# Nanobody variants against a probable molybdenum cofactor guanylyltransferase

The target was a probable molybdenum cofactor guanylyltransferase from Bacillales.

Target sequence: MESTMLLLAGGKSSRMGVNKALLRIGDEVNISRVASELAKVSQDVLIITNTFDDYRFLQLPLVADLHKDHGPLGGLHAGLTASKTNLHFLTACDMPFVSAAAINEIIGNYQPAFDAVIPEINGRIQPLFAVYHKSCLPVLAECLMRQELKMSHFLDKLAVKIIKENDFKLYHDDPEYFQHLFFNMNTMEDYQEAIHINQKGLHIKDGGHEL

Starting nanobody, numbered sequentially along the chain: EVQLVESGGGVVQPGGSLRLSCAASGFTFSKNIMYWYRQAAGIERELIASISSGGFTYYVDSVKGRFTISRDNSENTMYLQMNSLRAEDTGLYYCAKPRRIYYSHSSSLPDGLIVWGQGTLVTVSS

A model of the two together, with the target as the first chain:
Amino acid sequence: MESTMLLLAGGKSSRMGVNKALLRIGDEVNISRVASELAKVSQDVLIITNTFDDYRFLQLPLVADLHKDHGPLGGLHAGLTASKTNLHFLTACDMPFVSAAAINEIIGNYQPAFDAVIPEINGRIQPLFAVYHKSCLPVLAECLMRQELKMSHFLDKLAVKIIKENDFKLYHDDPEYFQHLFFNMNTMEDYQEAIHINQKGLHIKDGGHEL
Amino acid sequence: EVQLVESGGGVVQPGGSLRLSCAASGFTFSKNIMYWYRQAAGIERELIASISSGGFTYYVDSVKGRFTISRDNSENTMYLQMNSLRAEDTGLYYCAKPRRIYYSHSSSLPDGLIVWGQGTLVTVSS
């Protein structure tokens, strides 16, 4: 099934005070690395943003989120509406170490009776690293219209498949590498940890994806 | 007990029209998204249309512009108006609703996530 990659590139965390999408981790701008991984999965990659000038350098289609201040539901709605495919993978710049392999495993768990496929990793659902089918649009439009903006309220109205660590081949092959994929960057302390993780991944024979 | 009962199926010539109904009971119909699925012979069921509790709709491309989903919350009934029918629209049509359940692992997709009616047969033949 053809899919579209949706990358949320809006709203900065007040805890960081900077645009985390434009931070550098090693030699790469964060959003460039994430976008490059998404491009390995599909040629259809959409950047969801209200600051087009910040992201023109990516040379990818830019889509405006017309429901400003409505959080990730507004961005998801914009992406599903602009997309020409039925299946979508949603991610944001909060997870700098995503991999195409992990994305493909989540997509591979989709079955036509579902509206969404969402990982639950370490007891936490990952709705911003997940598959959404266009069939979500009626519920999404209704949630936005009624100002019911909590992700949990949206998901409660859908046919959702939850997958866990044990459903991933990557988890079985390299659990430490797997945990780094789901690292979230929300604070400056997290950014320093991201730099450390990136440096550690350069060490030979410590395990992980180099083998 | 949740019950979904489809009706309105039949035999029709290409280009014709049919209106399907789904009578619902055993749950709060007015608060649920509702689905129409169809199943052609030898193929898995496919979602063709859905309608939110507030009337927002979704259609797959193959039926968009020809089919109209609607609901009457006061009568606990959903409808599918099917116009410009084609031979490939032949199949068993199911009314469905989600089960509001998160699964950590699903080995049995239809039984665990979707409540189904028994279906109504639509045959489009010349």

All structures and outcomes here came from computational prediction, and none was measured in an experiment.

Mutant 1. With Ser104→Val, computed binding went down. In the starting parent sequence, this CDR3 serine only grazed target Ile162, Ile163, Lys164 and Asp167. The valine mutant could not be placed reliably, and such light contacts did not explain the loss.

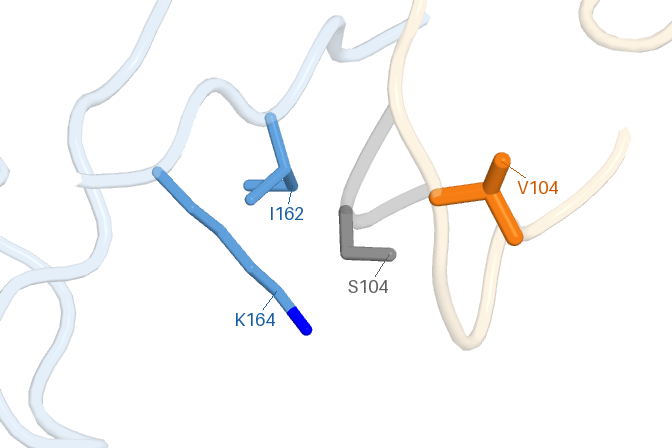
Ser104→Val near target Ile162 and Lys164, with the old side chain gray, the new one orange and target residues blue. The close-ups each come from a single predicted structure, whose polar contacts are dashed; the description keeps to bonds found in a majority of the models.

Mutant 2. Arg100→Tyr sent computed binding far down. The CDR3 arginine had formed a salt bridge with target Asp156, which neutral tyrosine cannot make. No dependable complex was predicted, plausibly because that charge pair was gone.

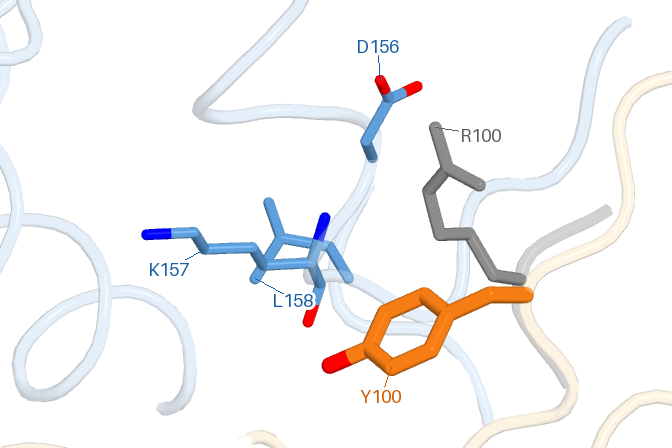
Arg100→Tyr laid onto the parent's pose, beside target Asp156, Lys157 and Leu158.

Mutant 3. Computed binding went down with Arg100→His, and the binder's placement was uncertain. Histidine is shorter than arginine and mostly uncharged at neutral pH, so both replacements suggested that target Asp156 was best met by a long, positive side chain.

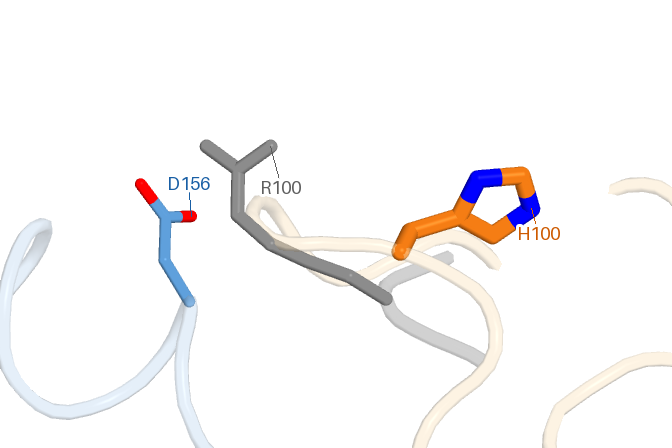
Arg100→His beside target Asp156.

Mutant 4. Phe56→Asn brought computed binding down steeply. The CDR2 ring had rested along a target helix, against Pro138, Ala141, Glu142 and Met145. Small, polar asparagine probably could not cover this largely nonpolar patch, and the mutant had no convincing pose.

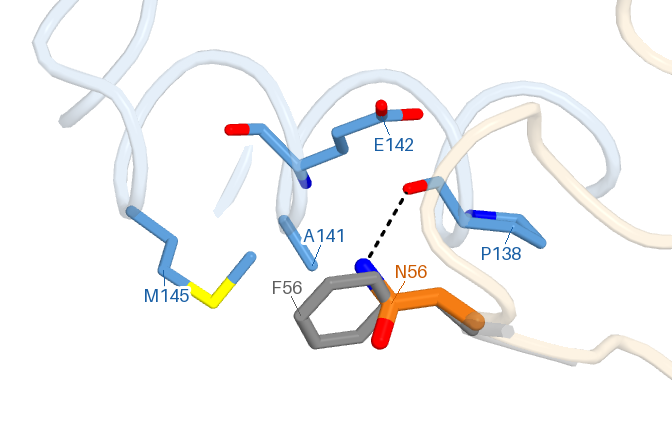
Phe56→Asn with target Pro138, Ala141, Glu142 and Met145.

Mutant 5. With Leu109→Gly, computed binding went up sharply. The CDR3 leucine had packed against target Ala113, whereas glycine only brushed target Gln111 and Phe114. Elsewhere, binder Leu113 gained packing against target Val160 and Lys161, and binder Trp116 against target Ala113. A smaller, more flexible residue may have let the loop settle its other side chains better. The change entered the parent sequence.

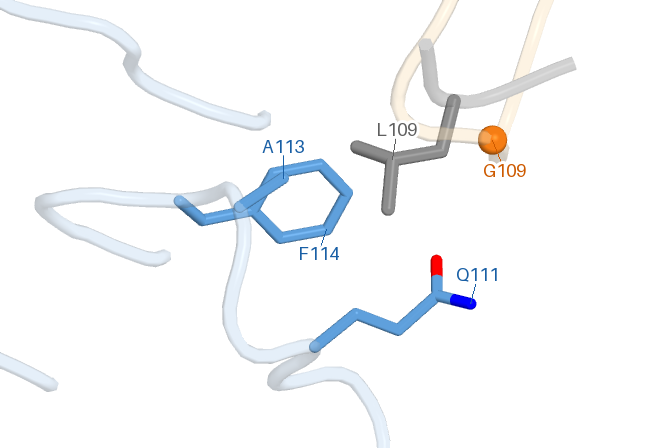
Leu109→Gly near target Gln111, Ala113 and Phe114.

Mutant 6. Gly54→Leu moved computed binding up and was also kept. This CDR2 position retained its backbone hydrogen bond to target Glu142, and the new side chain lay against target Glu142, Met145 and Arg146. Leucine likely suited the methionine and the hydrocarbon stems of its charged neighbors.

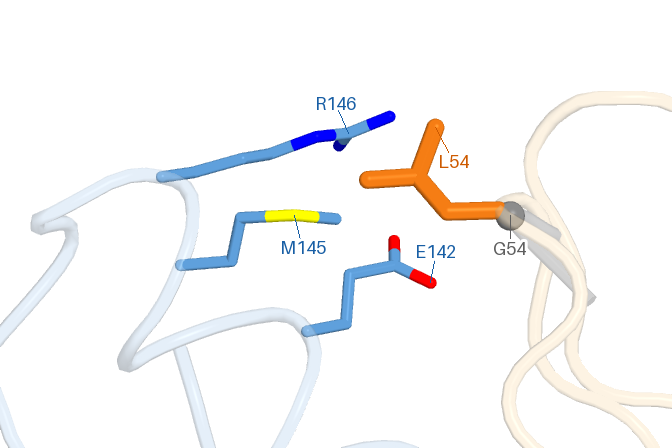
Gly54→Leu with target Glu142, Met145 and Arg146.

Mutant 7. Computed binding fell a long way with Leu54→Asp, leaving no trustworthy pose. Aspartate would give up leucine's nonpolar packing and put a negative charge near target Glu142, costs that nearby target Arg146 apparently did not offset.

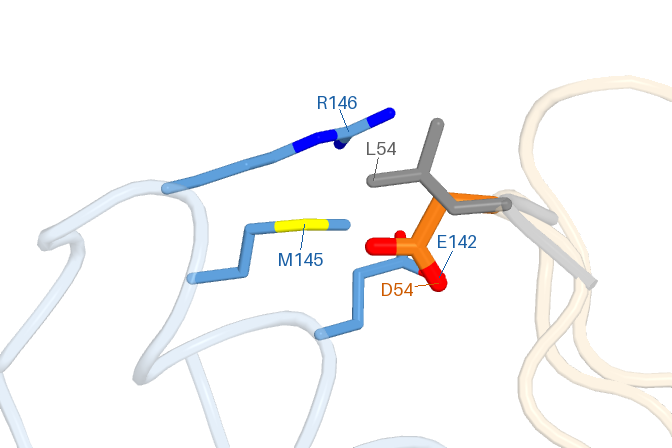
Leu54→Asp laid onto the parent's pose, beside target Glu142, Met145 and Arg146.

Mutant 8. Ser50→Arg + Thr57→Glu, both in CDR2, drove computed binding far down. Both old residues had skimmed target Pro138, and the serine also target Ser135. Arginine made a salt bridge with target Asp115, hydrogen bonds to target Ser135 and the Pro112 backbone, and packing against target Ala113, while glutamate found no lasting partner. The pose shifted: binder Ile33 traded target Val139 for Ala159, binder Tyr35 traded target Asp115 for Ala113, and binder Tyr37 lost its packing on target Ala113. That rearrangement may have outweighed the new contacts, but neither change was tested alone.

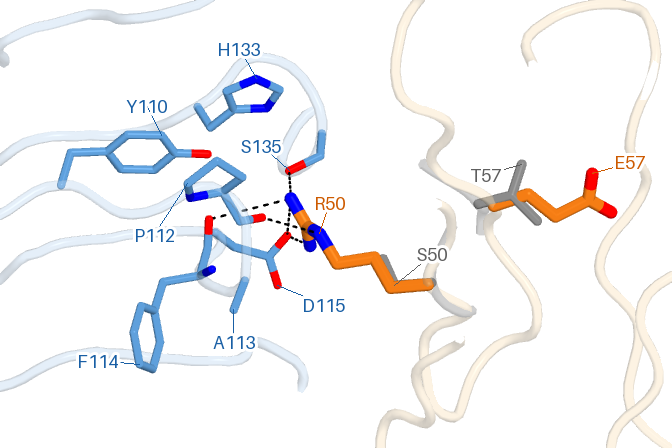
Ser50→Arg + Thr57→Glu, with the old binder laid onto the new pose, near target residues including Pro112, Ala113, Asp115 and Ser135.

Mutant 9. With Ser50→Met, computed binding dropped heavily, and no reliable complex emerged. Together with the arginine mutant, this suggested that serine's light touch on target Ser135 and Pro138 did not mean a long side chain would fit there.

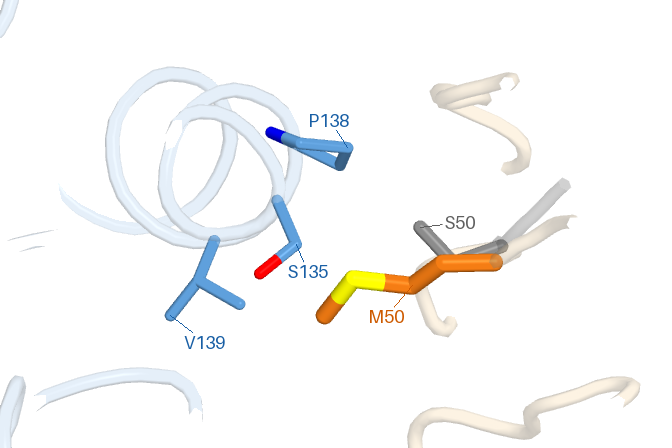
Ser50→Met near target Ser135, Pro138 and Val139.

Mutant 10. Pro98→Phe took computed binding down sharply. The CDR3 proline had packed against target Leu158 and Ala159, and phenylalanine kept only the latter. Binder Tyr37 also lost its packing on target Ala113, as did binder Leu113 on target Val160 and Lys161. Compact, rigid proline probably supported the loop shape behind these contacts.

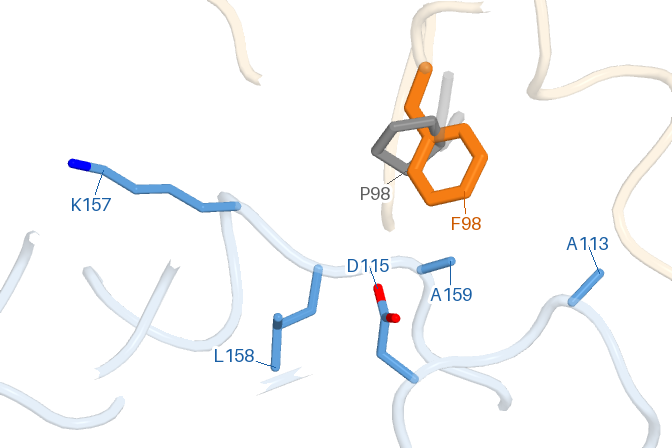
Pro98→Phe with target Ala113, Asp115, Lys157, Leu158 and Ala159.

Mutant 11. Computed binding went up with Ser52→Thr + Leu113→Val, and both changes joined the parent sequence. In CDR2, threonine kept the hydrogen bond to target Glu142 and the contact with Pro138, while exchanging packing on Glu142 for Val139. In CDR3, valine added target Ala159 to leucine's partners, Phe114, Val160 and Lys161. Binder Tyr35 gained packing on target Ala159 and a hydrogen bond to its backbone, while binder Ile33 loosened from target Val139. This mutant alone could not divide the credit.

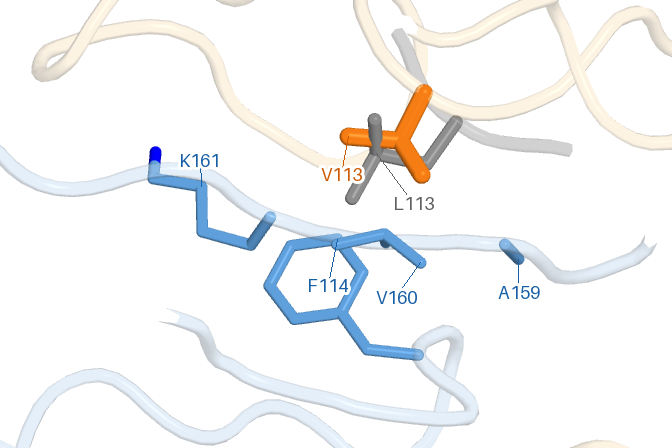
Leu113→Val with target Phe114, Ala159, Val160 and Lys161.

Mutant 12. The reversal Val113→Leu brought computed binding down. Leucine still met target Phe114 and Lys161 but lost Ala159 and Val160, and the backbone hydrogen bond from binder Ser108 to target Lys161 disappeared. With binder Thr52 unchanged, this isolated a benefit from valine, whose shorter side chain presumably let CDR3 sit closer to the target strand.

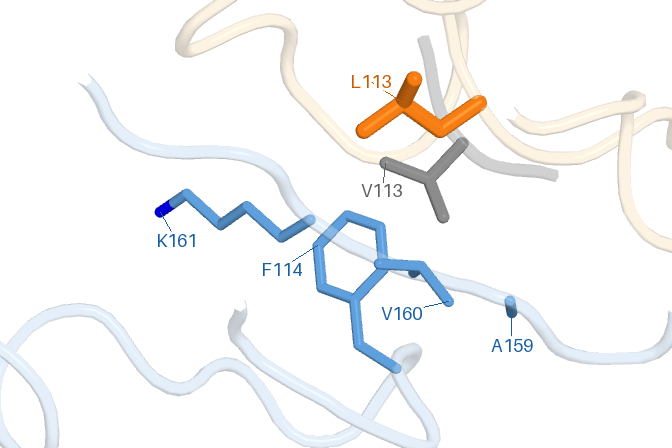
Val113→Leu with target Phe114, Ala159, Val160 and Lys161.

Mutant 13. Ser104→Tyr left computed binding essentially level and was not kept. Serine had sat at the fringe of target Val160, Ile162 and Lys164, and tyrosine made no persistent contact. The ring may simply have faced solvent.

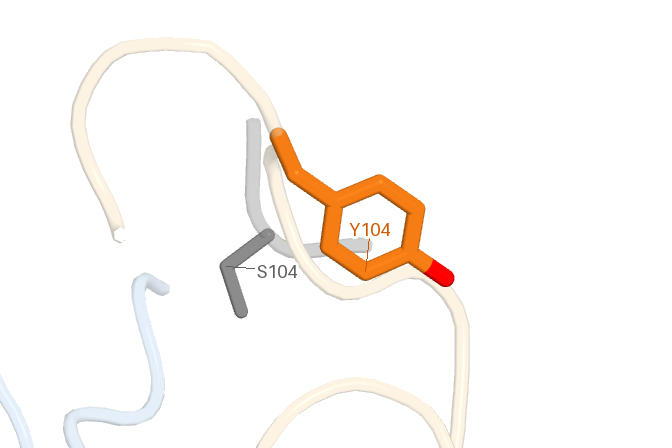
Ser104→Tyr, with the old binder laid onto the new pose and no target residue close enough to draw.

Mutant 14. With Ile101→Trp, computed binding went down. The CDR3 isoleucine had fitted against target Leu155, Val160 and Ile162. Tryptophan kept these, reached target Ile125 and hydrogen-bonded to the Leu155 backbone, while binder Ser53 gained a hydrogen bond to target Arg146. Binder Val113 lost target Ala159, perhaps because the bulky ring disturbed the loop, but the contacts did not clearly explain the decline.

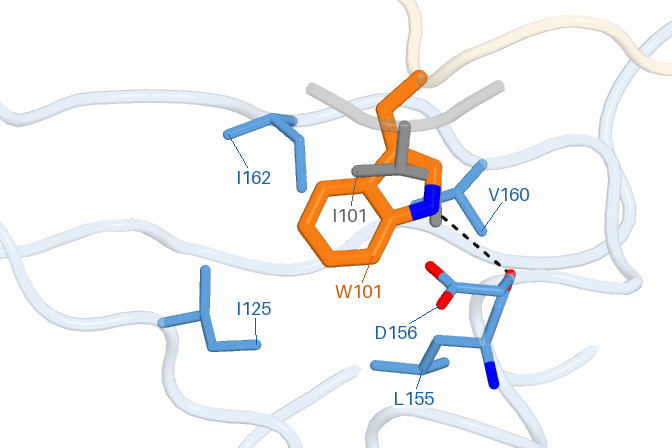
Ile101→Trp among target Ile125, Leu155, Asp156, Val160 and Ile162.

Mutant 15. Thr52→Ile sent computed binding steeply down, and the binder could not be positioned with confidence. Isoleucine is branched like threonine and might still pack against target Pro138 and Val139, but it is larger and lacks a hydroxyl. Losing the hydrogen bond to target Glu142, which serine and threonine both made, was a likely cause.

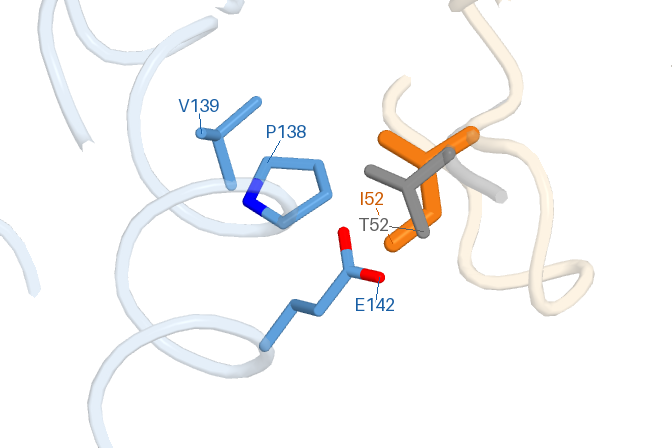
Thr52→Ile beside target Pro138, Val139 and Glu142.

Mutant 16. Computed binding held about steady with Ile33→Leu + Tyr58→Leu, and the parent sequence stayed as it was. In CDR1, Leu33 packed against target Val139, which isoleucine had only grazed. In CDR2, Leu58 kept target Ser135 and Pro138 but lacked the ring's reach to His133 and Lys134. Binder Trp116 gained packing on target Ala113, while binder Tyr35 lost target Ala159 and binder Tyr37 lost its hydrogen bond to target Ala113. Gains and losses may have canceled.

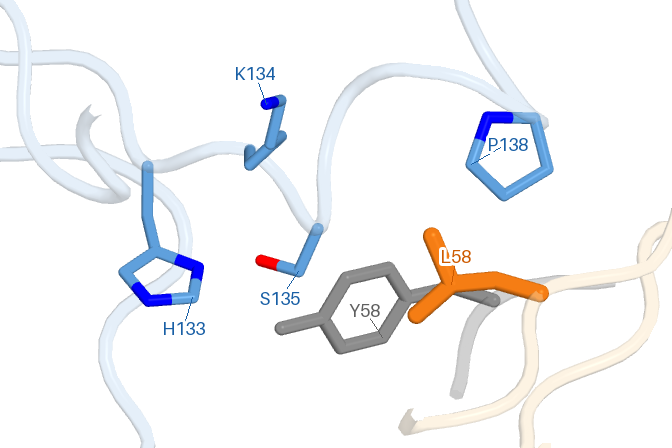
Tyr58→Leu with target His133, Lys134, Ser135 and Pro138.

Mutant 17. Ser104→Val, repeated in the current parent sequence, pushed computed binding far down. Of serine's faint contacts, only target Ile162 remained. Binder His105 gained target Lys164, but binder Ile101 lost target Ile162, binder Ser108 its hydrogen bond to target Lys161, and binder Val113 its packing on target Ala159. Since the larger tyrosine was tolerated, valine's branching next to the backbone may have distorted CDR3.

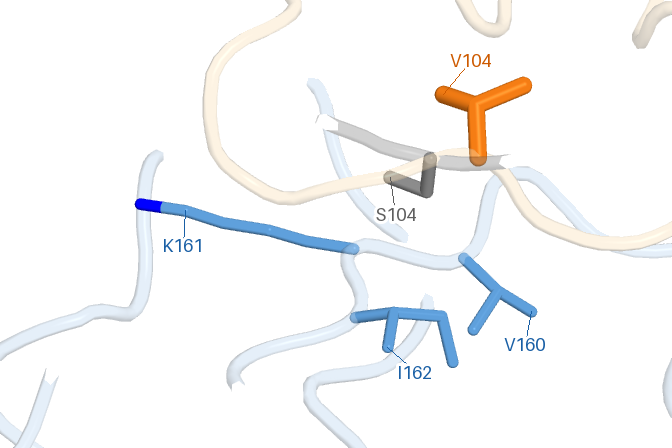
Ser104→Val near target Val160, Lys161 and Ile162.

The best design carried Ser52→Thr + Gly54→Leu + Leu109→Gly + Leu113→Val, and its computed binding was far above that of the starting nanobody.

Final sequence: EVQLVESGGGVVQPGGSLRLSCAASGFTFSKNIMYWYRQAAGIERELIASITSLGFTYYVDSVKGRFTISRDNSENTMYLQMNSLRAEDTGLYYCAKPRRIYYSHSSSGPDGVIVWGQGTLVTVSS

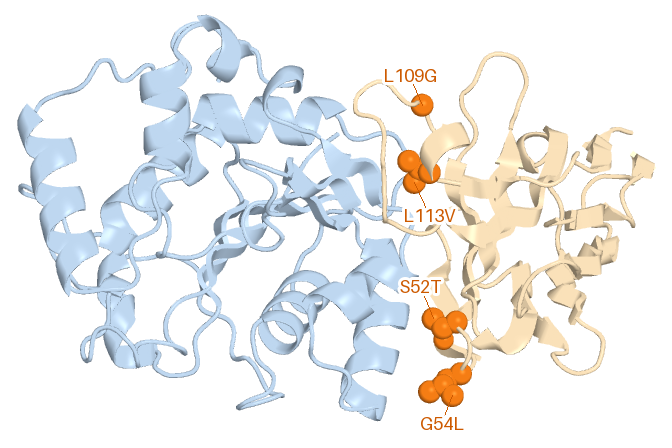
The final complex, with the target pale blue, the binder pale orange and the side chains that differ from the start as orange spheres.

Along the target helix from Pro138 to Arg146, the predictions favored a CDR2 with a small hydroxyl side chain at position 52 for target Glu142, leucine at 54 and an aromatic ring at 56. Binder Tyr58 extended this surface, and binder Tyr35 and Tyr37 supplied hydrogen bonds to the neighboring target loops.

Against target Leu155 to Ile162 and Phe114, they favored compact nonpolar CDR3 residues: Pro98, Ile101 and Val113, with glycine at 109. Arginine did best of the residues tried at binder position 100, although its early salt bridge to target Asp156 was not among the final contacts.

The predictions argued against long side chains at binder position 50, isoleucine at 52, aspartate at 54, a small polar residue at 56, large rings at 98 or 101, and valine at 104. Extra contacts at one position tended not to raise computed binding when established contacts elsewhere were lost.